Designing an antibody against a ribonuclease P protein

The starting design is an antibody Fv that sits across helices and strands of the ribonuclease P protein component from Syntrophothermus. All structures and binding effects described here are computed, and none has been measured.

Target sequence: MLKSDQRLRKRKDFEKVYSKGKKVFGRYLILYVGENAAGKNRYGIVASKKVGKAVIRNKSRRRVREVARTLDSKLRQGYDVIVIVKPLCREADFASVKSDYERLLKRSKLLK

Starting design: VH: EVKLVESGGGLVKPGGSLKLSCAASGFTFSEYAMSWVRQTPEKRLEWVATIFADGDNIYSLDSVKGRFTFFRDNARNTLYLQMSSLRSEDTAMYFCSRLAYGSKDGYWGQGTLVTVSS VL: DVLMTQTPLSLPVGLGDQASISCRSSQSLQLLPGLNFLEWYLQKPGQSPKLLIYKGSSRGSGVPDRFSGSGSGTDFTLKISRVEAEDLGVYYCFQSWGEHFTFGGGTKLEIK

This is the structural model for those sequences.
Amino acid sequence: MLKSDQRLRKRKDFEKVYSKGKKVFGRYLILYVGENAAGKNRYGIVASKKVGKAVIRNKSRRRVREVARTLDSKLRQGYDVIVIVKPLCREADFASVKSDYERLLKRSKLLK
Amino acid sequence: EVKLVESGGGLVKPGGSLKLSCAASGFTFSEYAMSWVRQTPEKRLEWVATIFADGDNIYSLDSVKGRFTFFRDNARNTLYLQMSSLRSEDTAMYFCSRLAYGSKDGYWGQGTLVTVSS
Amino acid sequence: DVLMTQTPLSLPVGLGDQASISCRSSQSLQLLPGLNFLEWYLQKPGQSPKLLIYKGSSRGSGVPDRFSGSGSGTDFTLKISRVEAEDLGVYYCFQSWGEHFTFGGGTKLEIK
């Protein structure tokens, strides 16, 4: 589970990542990545209504949050990362989502 | 004051080449994604490409891939578009833009006209 | 690609009238409640487009309060409460959600 201080919460912080950060697009996920001043990575996991009803969206977010937790120690620190769950993600297993996330992290140059 | 000034447009025959430039000032250019947007004679706006701050993250229309090369020089605060194999459908006013991307600040240059005459 | 459908294509109005322009997207543009990747632009004759509305409903800098944006997800509306001569031109909606950004086809606001 991601720690409380690893969660991106403020609307202004989300907006900064969109206006200044980079975007990388995957099969199950979209990543927006921007630098922060906190010295550690913070994660925002977003699922739109197209993913499904609230139960499905919450399940999808939890799975992506767990994937993010398992890889945090392998990443460069000091970044805000918004992970957007695409509708196809609801049909994917954990390993497929993790693989997609790793590929996007490499393309955004976050892997150590 | 943010300023974006495009140059390099002109009249060119099909198959020809042009290089567009956009000089930026009034903001820290190296921190922002920059875009090319074109407006056809029919007044339709069409996003052409976005080049993110590091210069390596580039997205563009499929119809221009292989013909248009996008790059930026952060040391000179300049955005570039190298066009080749030009077609009549590339005829448009080409704008340099720092698009808003969900923020209150969006800026566009005056545009430079590219005419591809068949 | 995200298809953006604007209606009407031409909107004749009298000065002082209310005007309403619709934009529909083929995919949801909503990231968070109140945060949609939808912008409205006005291009006056002979000028570059200028931002009117960002995030679906927020007015850009210097934009008069007679302009308002509403809607979310896939359906968005721009309203002008009292049309003035300086409001004439072509209005465009724009999405920055997808990998390729797209504009609506435009709505020409003109005097009857």

Numbering is sequential along each chain. The heavy chain meets a lysine-rich surface: its Glu31, Asp54 and Asp56 form salt bridges with target Lys20, Lys22 and Lys109, while its Phe52 lies along target Gly21 to Lys23. The light chain covers greasier ground, with its Leu31 against target Val46 and Ile84, its Leu32 against target Phe14, and its Phe37 against target Tyr18 and Tyr32. Each candidate is built on the baseline, the best design so far, and compared with it.

What does light-chain P33F do? The predicted effect is negative. Proline makes a backbone hydrogen bond to target Arg11; phenylalanine loses it and lies against target Lys10, Arg11 and Phe14. Light-chain Leu32 also replaces Leu31 at target Val46, so the ring may disturb this CDR-L1 loop. The edit is dropped.

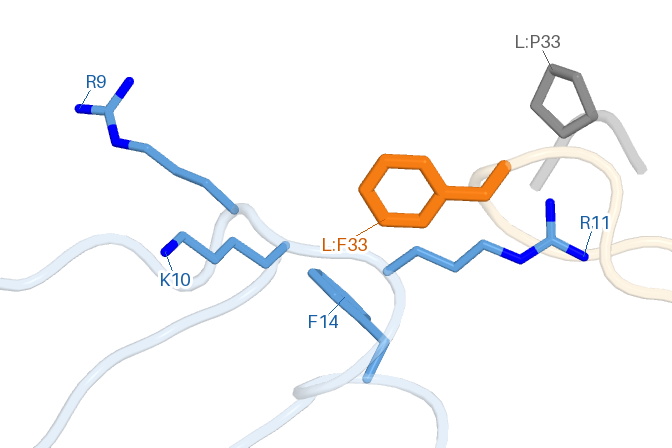
Light-chain P33F near target Arg11 and Phe14, with the old side chain gray, the new one orange and target residues blue. Only one of the repeated predictions is pictured each time, with dashes for its possible hydrogen bonds; the text goes by what most predictions agree on, which may be fewer bonds.

How does light-chain L31E fare? It underperforms in silico. Glutamate gains a salt bridge with target Lys50 and still reaches target Ile84, but gives up leucine's contact with target Val46. Light-chain Trp97 also leaves Ile84. A charge seems a poor trade for nonpolar contact here, and leucine stays.

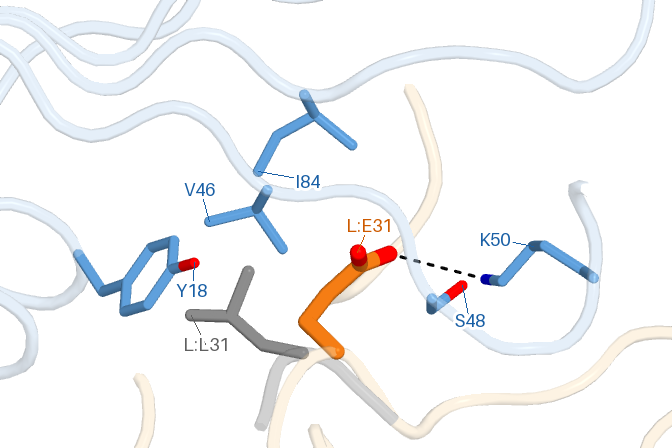
Light-chain L31E with target Val46, Lys50 and Ile84.

What happens with heavy-chain G102V? Predicted binding is improved. Glycine in CDR-H3 has no stable contact, whereas valine rests against target Glu15 and Tyr18, plausibly filling space beside that helix. The light chain adjusts: its Ser28 gains a backbone hydrogen bond to target Lys50, and its Pro33 loses the one to target Arg11. This candidate becomes the baseline.

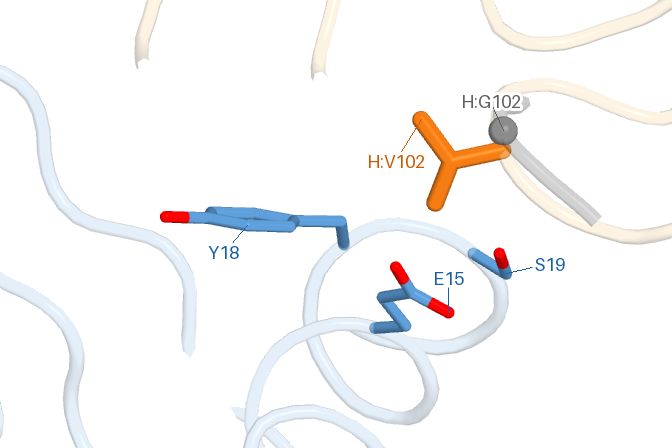
Heavy-chain G102V with target Glu15, Tyr18 and Ser19.

What comes of combining heavy-chain D54E with light-chain K55V and E99Y? Predicted binding is greatly reduced. In the baseline, these positions supply salt bridges to target Lys22 and Glu15 and a contact with target Phe25, respectively. The candidate cannot be placed reliably, so its contacts are unknown and no single edit can be blamed. All are discarded.

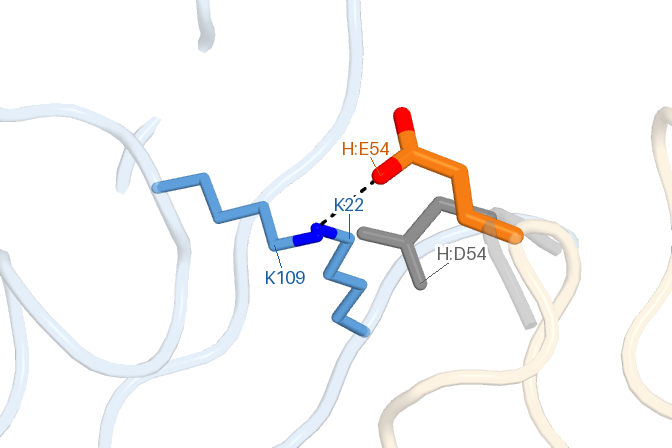
Heavy-chain D54E with target Lys22 and Lys109.

What about heavy-chain S103F? It is computed to be unfavorable. Serine only grazes target Ser19, while phenylalanine settles against target Ser19 and Lys20. Neighboring heavy-chain Val102 loses target Tyr18, however, suggesting that the ring displaces a more useful contact. Serine is kept.

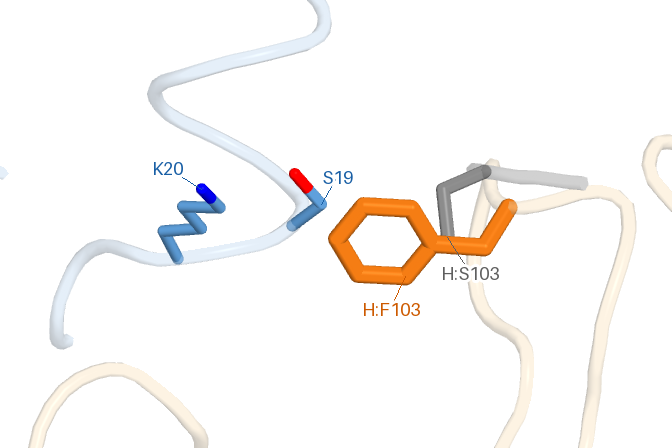
Heavy-chain S103F with target Ser19 and Lys20.

How does light-chain F37Y compare? The candidate is predicted to bind far worse. Both rings touch target Tyr18, and the only contact lost is the bond from light-chain Ser28 to target Lys50. That hardly explains so large a drop, though the added hydroxyl may be awkward to bury. Phenylalanine remains.

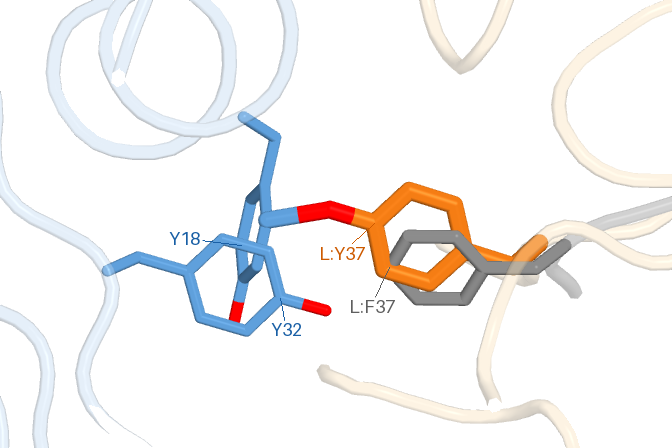
Light-chain F37Y with target Tyr18 and Tyr32.

What does light-chain S28Y bring? It outperforms the baseline in silico. Serine's backbone hydrogen bond to target Lys50 gives way to tyrosine lying against that residue, and an aromatic face probably suits lysine's long carbon chain. Heavy-chain Val102 also reaches target Ser19, and light-chain Phe37 regains target Tyr32. The edit joins G102V in the baseline.

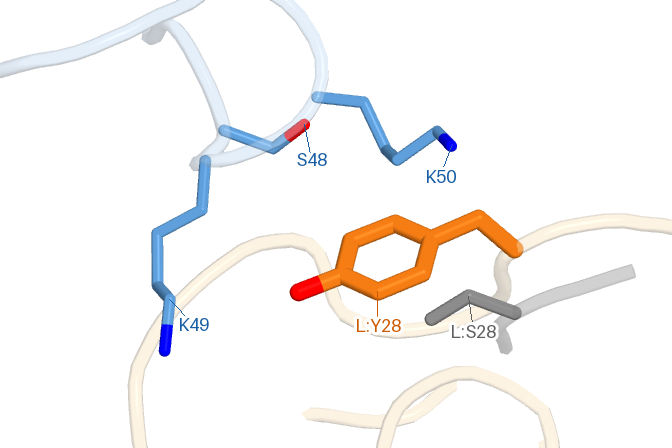
Light-chain S28Y with target Ser48, Lys49 and Lys50.

What does light-chain P33F do on this baseline? Predicted binding is reduced. Proline now just brushes target Arg11, while phenylalanine contacts target Lys10, Arg11 and Phe14 and makes a backbone hydrogen bond to Arg11. Light-chain Phe37 loses target Tyr32, but the contacts otherwise look richer and do not explain the result. The edit is set aside.

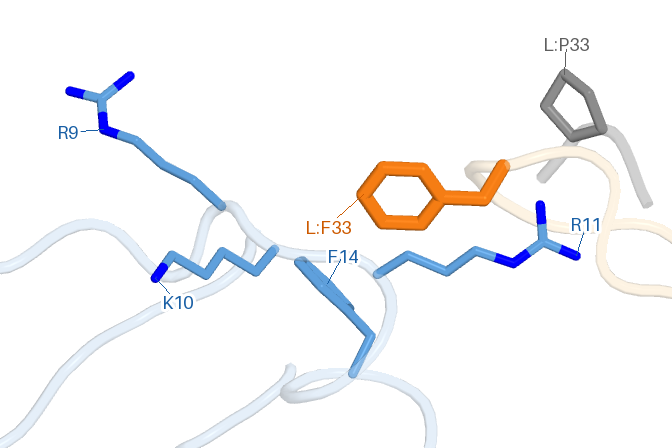
Light-chain P33F near target Arg11 and Phe14, with the old binder laid onto the new pose.

What is the effect of heavy-chain Y101D? The predicted effect is strongly negative. Tyrosine rests against target Ser19; aspartate only skims target Tyr18, and light-chain Phe37 loses its contact with Tyr18. The ring may support this part of the interface in a way that a short, charged group cannot. Tyrosine stays.

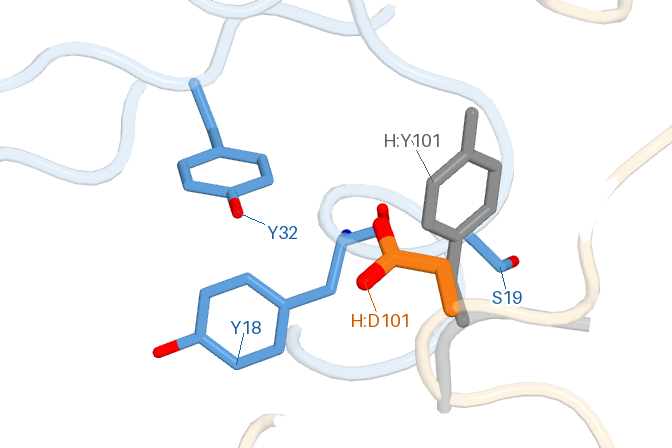
Heavy-chain Y101D with target Tyr18, Ser19 and Tyr32.

How does heavy-chain L99Q fare together with light-chain P33F and G60A? The combination underperforms in silico. Heavy-chain position 99 and light-chain position 60 make no lasting target contact before or after, while the phenylalanine meets target Arg11 and Phe14. The contacts offer no clear cause, and none of the edits is kept.

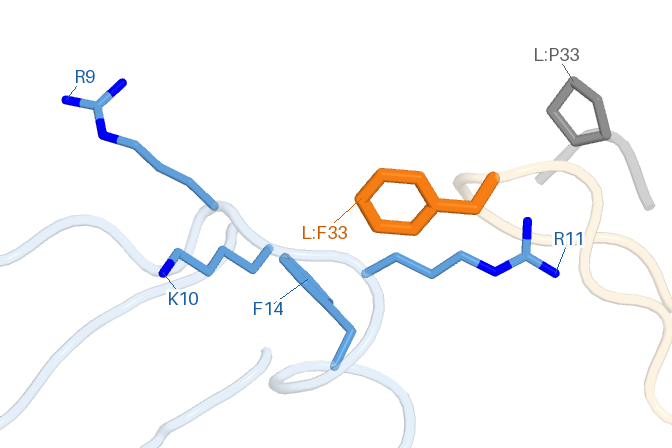
Light-chain P33F near target Arg11 and Phe14, with the old binder superposed on the new pose.

What follows from heavy-chain V102S? It is computed to be highly unfavorable. Valine contacts target Glu15, Tyr18 and Ser19, but serine makes only a glancing contact with Tyr18. As with the original glycine, there seems to be too little nonpolar bulk. Valine remains.

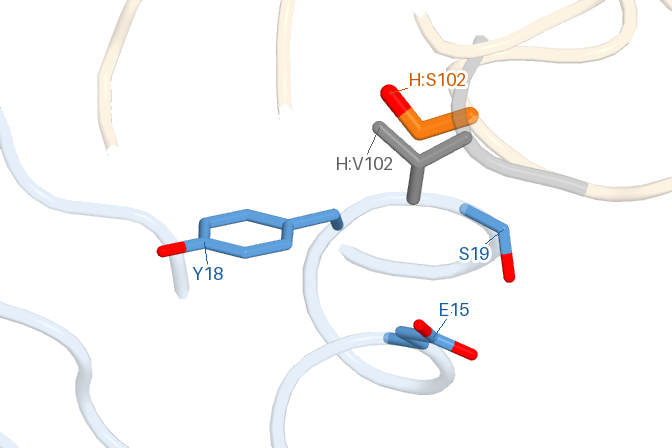
Heavy-chain V102S with target Glu15, Tyr18 and Ser19.

How does light-chain S96Q turn out? Predicted binding falls sharply. The backbone hydrogen bond from this CDR-L3 position to target Lys23 survives, but heavy-chain Val102 loses target Ser19 and light-chain Phe37 loses target Tyr32. The longer glutamine may crowd nearby loops, although the contacts do not establish this. Serine is retained.

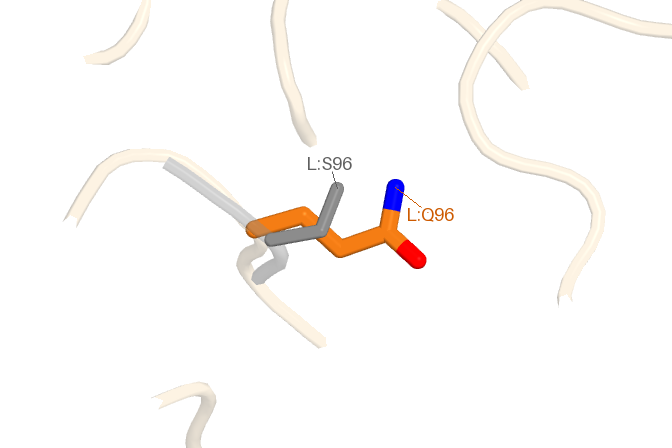
Light-chain S96Q, with no target residue close enough to be drawn.

What about heavy-chain V102K? This candidate is predicted to bind much worse. Lysine forms no salt bridge with target Glu15 and trades valine's contacts for faint ones with target Tyr18 and Tyr32. Taken with glycine and serine, this suggests that the site prefers a compact hydrophobic side chain. The baseline stands.

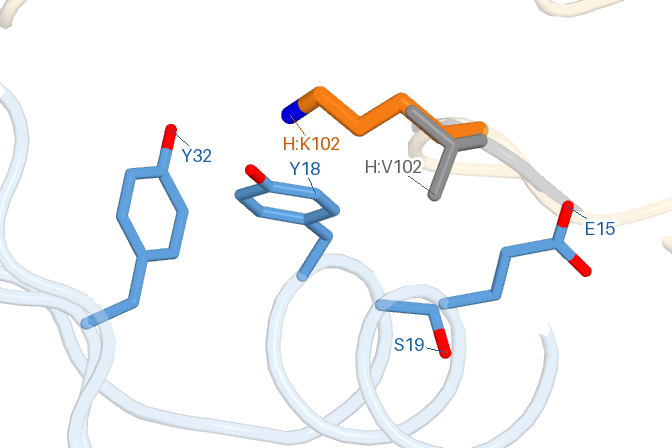
Heavy-chain V102K with target Glu15, Tyr18, Ser19 and Tyr32.

What does light-chain F101W change? The predicted effect is negative. Phenylalanine in CDR-L3 lies against target Lys23, which tryptophan scarcely reaches, and light-chain Phe37 loses target Tyr18. The larger ring probably fits the space poorly, and it is not adopted.

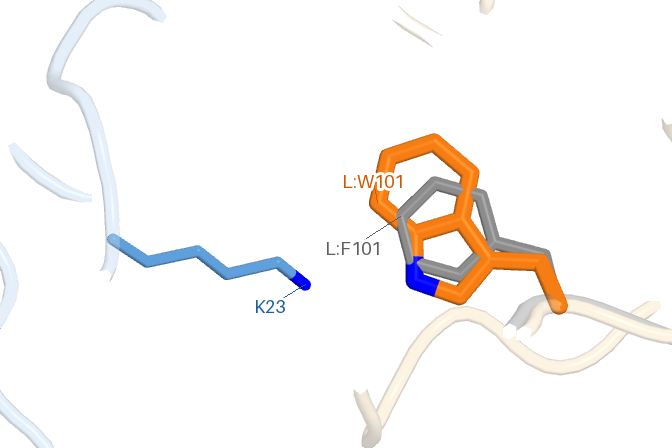
Light-chain F101W with target Lys23.

How do heavy-chain E31D, F52Q and A100S work together? They are computed to be unfavorable. Aspartate keeps the salt bridge to target Lys20, and position 100 stays in marginal contact with target Ser19. Glutamine touches target Lys22 and hydrogen-bonds to the backbone of target Lys23, but covers less of this stretch than phenylalanine. Light-chain Phe37 also loses target Tyr18. The cause cannot be isolated, and the set is dropped.

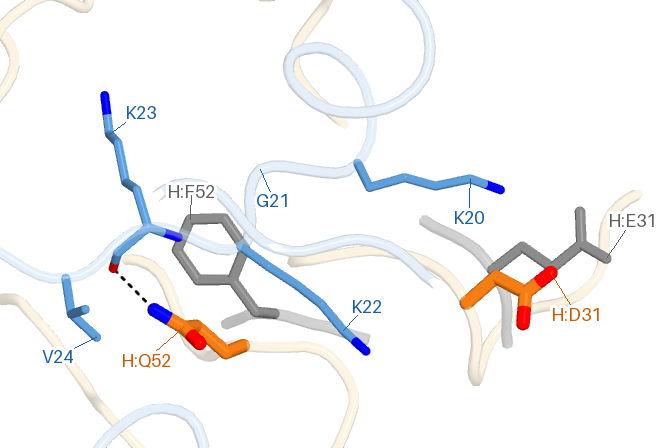
Heavy-chain F52Q and E31D with target Lys20 through Val24.

What results from heavy-chain Y32G with light-chain L31G and G98D? Predicted binding is reduced. Heavy-chain position 32 loses target Lys20. Light-chain position 31 exchanges side-chain contact with target Tyr18, Val46 and Ile84 for a backbone hydrogen bond to Tyr18, and the new aspartate only brushes target Lys23 and Phe25. Losing large side chains is a plausible cause, but the edits are not separated. None carries forward.

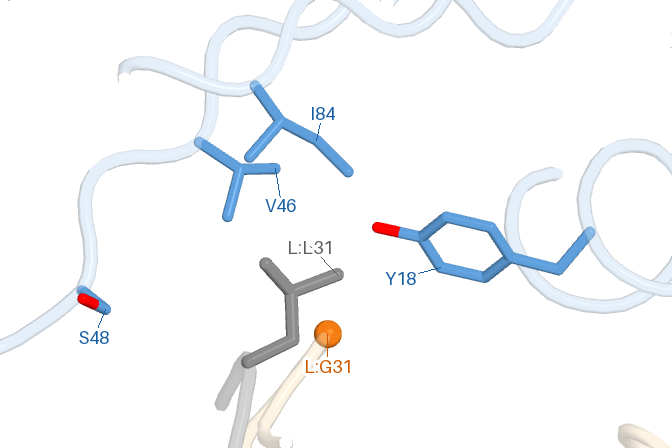
Light-chain L31G with target Tyr18, Val46, Ser48 and Ile84.

What happens with light-chain P33F, L35I and F101D together? The candidate is predicted to bind better. Phenylalanine contacts target Lys10, Arg11 and Phe14, with a backbone hydrogen bond to Arg11. Isoleucine keeps leucine's contact with target Tyr18, and aspartate replaces a ring's contact with target Lys23 by a salt bridge. Heavy-chain Tyr101 and Val102 both leave target Ser19. The charge pair is an appealing explanation, especially as P33F alone underperforms, but no edit can be credited individually. All three enter the baseline.

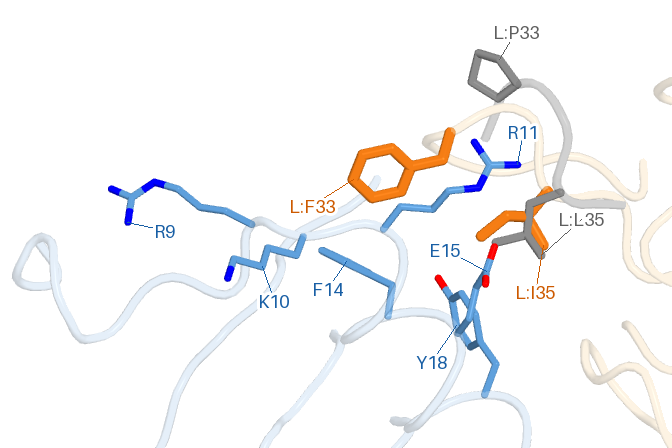
Light-chain P33F and L35I near target Arg11, Phe14 and Tyr18, with the old binder laid onto the new pose.

This is the best design overall, carrying heavy-chain G102V and light-chain S28Y, P33F, L35I and F101D. Its interface is modelled with confidence, and it is predicted to bind far better than the start.

Final design: VH: EVKLVESGGGLVKPGGSLKLSCAASGFTFSEYAMSWVRQTPEKRLEWVATIFADGDNIYSLDSVKGRFTFFRDNARNTLYLQMSSLRSEDTAMYFCSRLAYVSKDGYWGQGTLVTVSS VL: DVLMTQTPLSLPVGLGDQASISCRSSQYLQLLFGINFLEWYLQKPGQSPKLLIYKGSSRGSGVPDRFSGSGSGTDFTLKISRVEAEDLGVYYCFQSWGEHDTFGGGTKLEIK

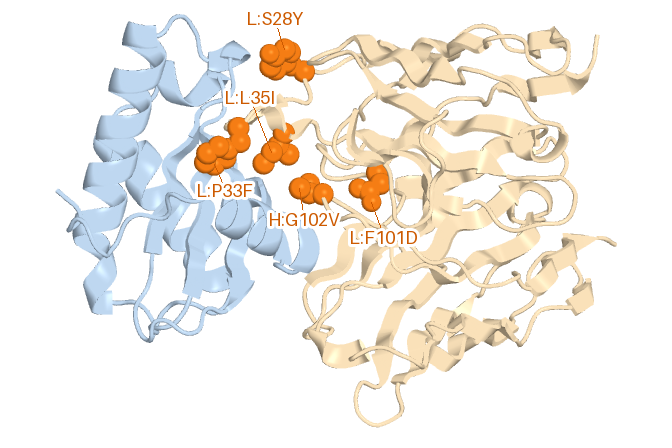
The final complex, with the target pale blue, the binder pale orange and the side chains that differ from the start as orange spheres.

The predictions favor nonpolar contact around target Tyr18, Val46 and Ile84: compact valine at heavy-chain 102, phenylalanine at light-chain 37 and leucine at light-chain 31. They also favor tyrosine at heavy-chain 101, tyrosine at light-chain 28 against target Lys50, and small serines at light-chain 96 and heavy-chain 103.

The best model meets target Lys20, Lys22, Lys109 and Lys23 with acidic residues at heavy-chain 31, 54 and 56 and light-chain 101, and keeps heavy-chain Phe52 along the neighboring strand, though these are not tested singly. The predictions argue against polar or charged replacements at the nonpolar positions, even one that gains a salt bridge, and against extra bulk at light-chain 96 or 101. Phenylalanine at light-chain 33 is favored only alongside L35I and F101D, so added contact alone is an unreliable guide.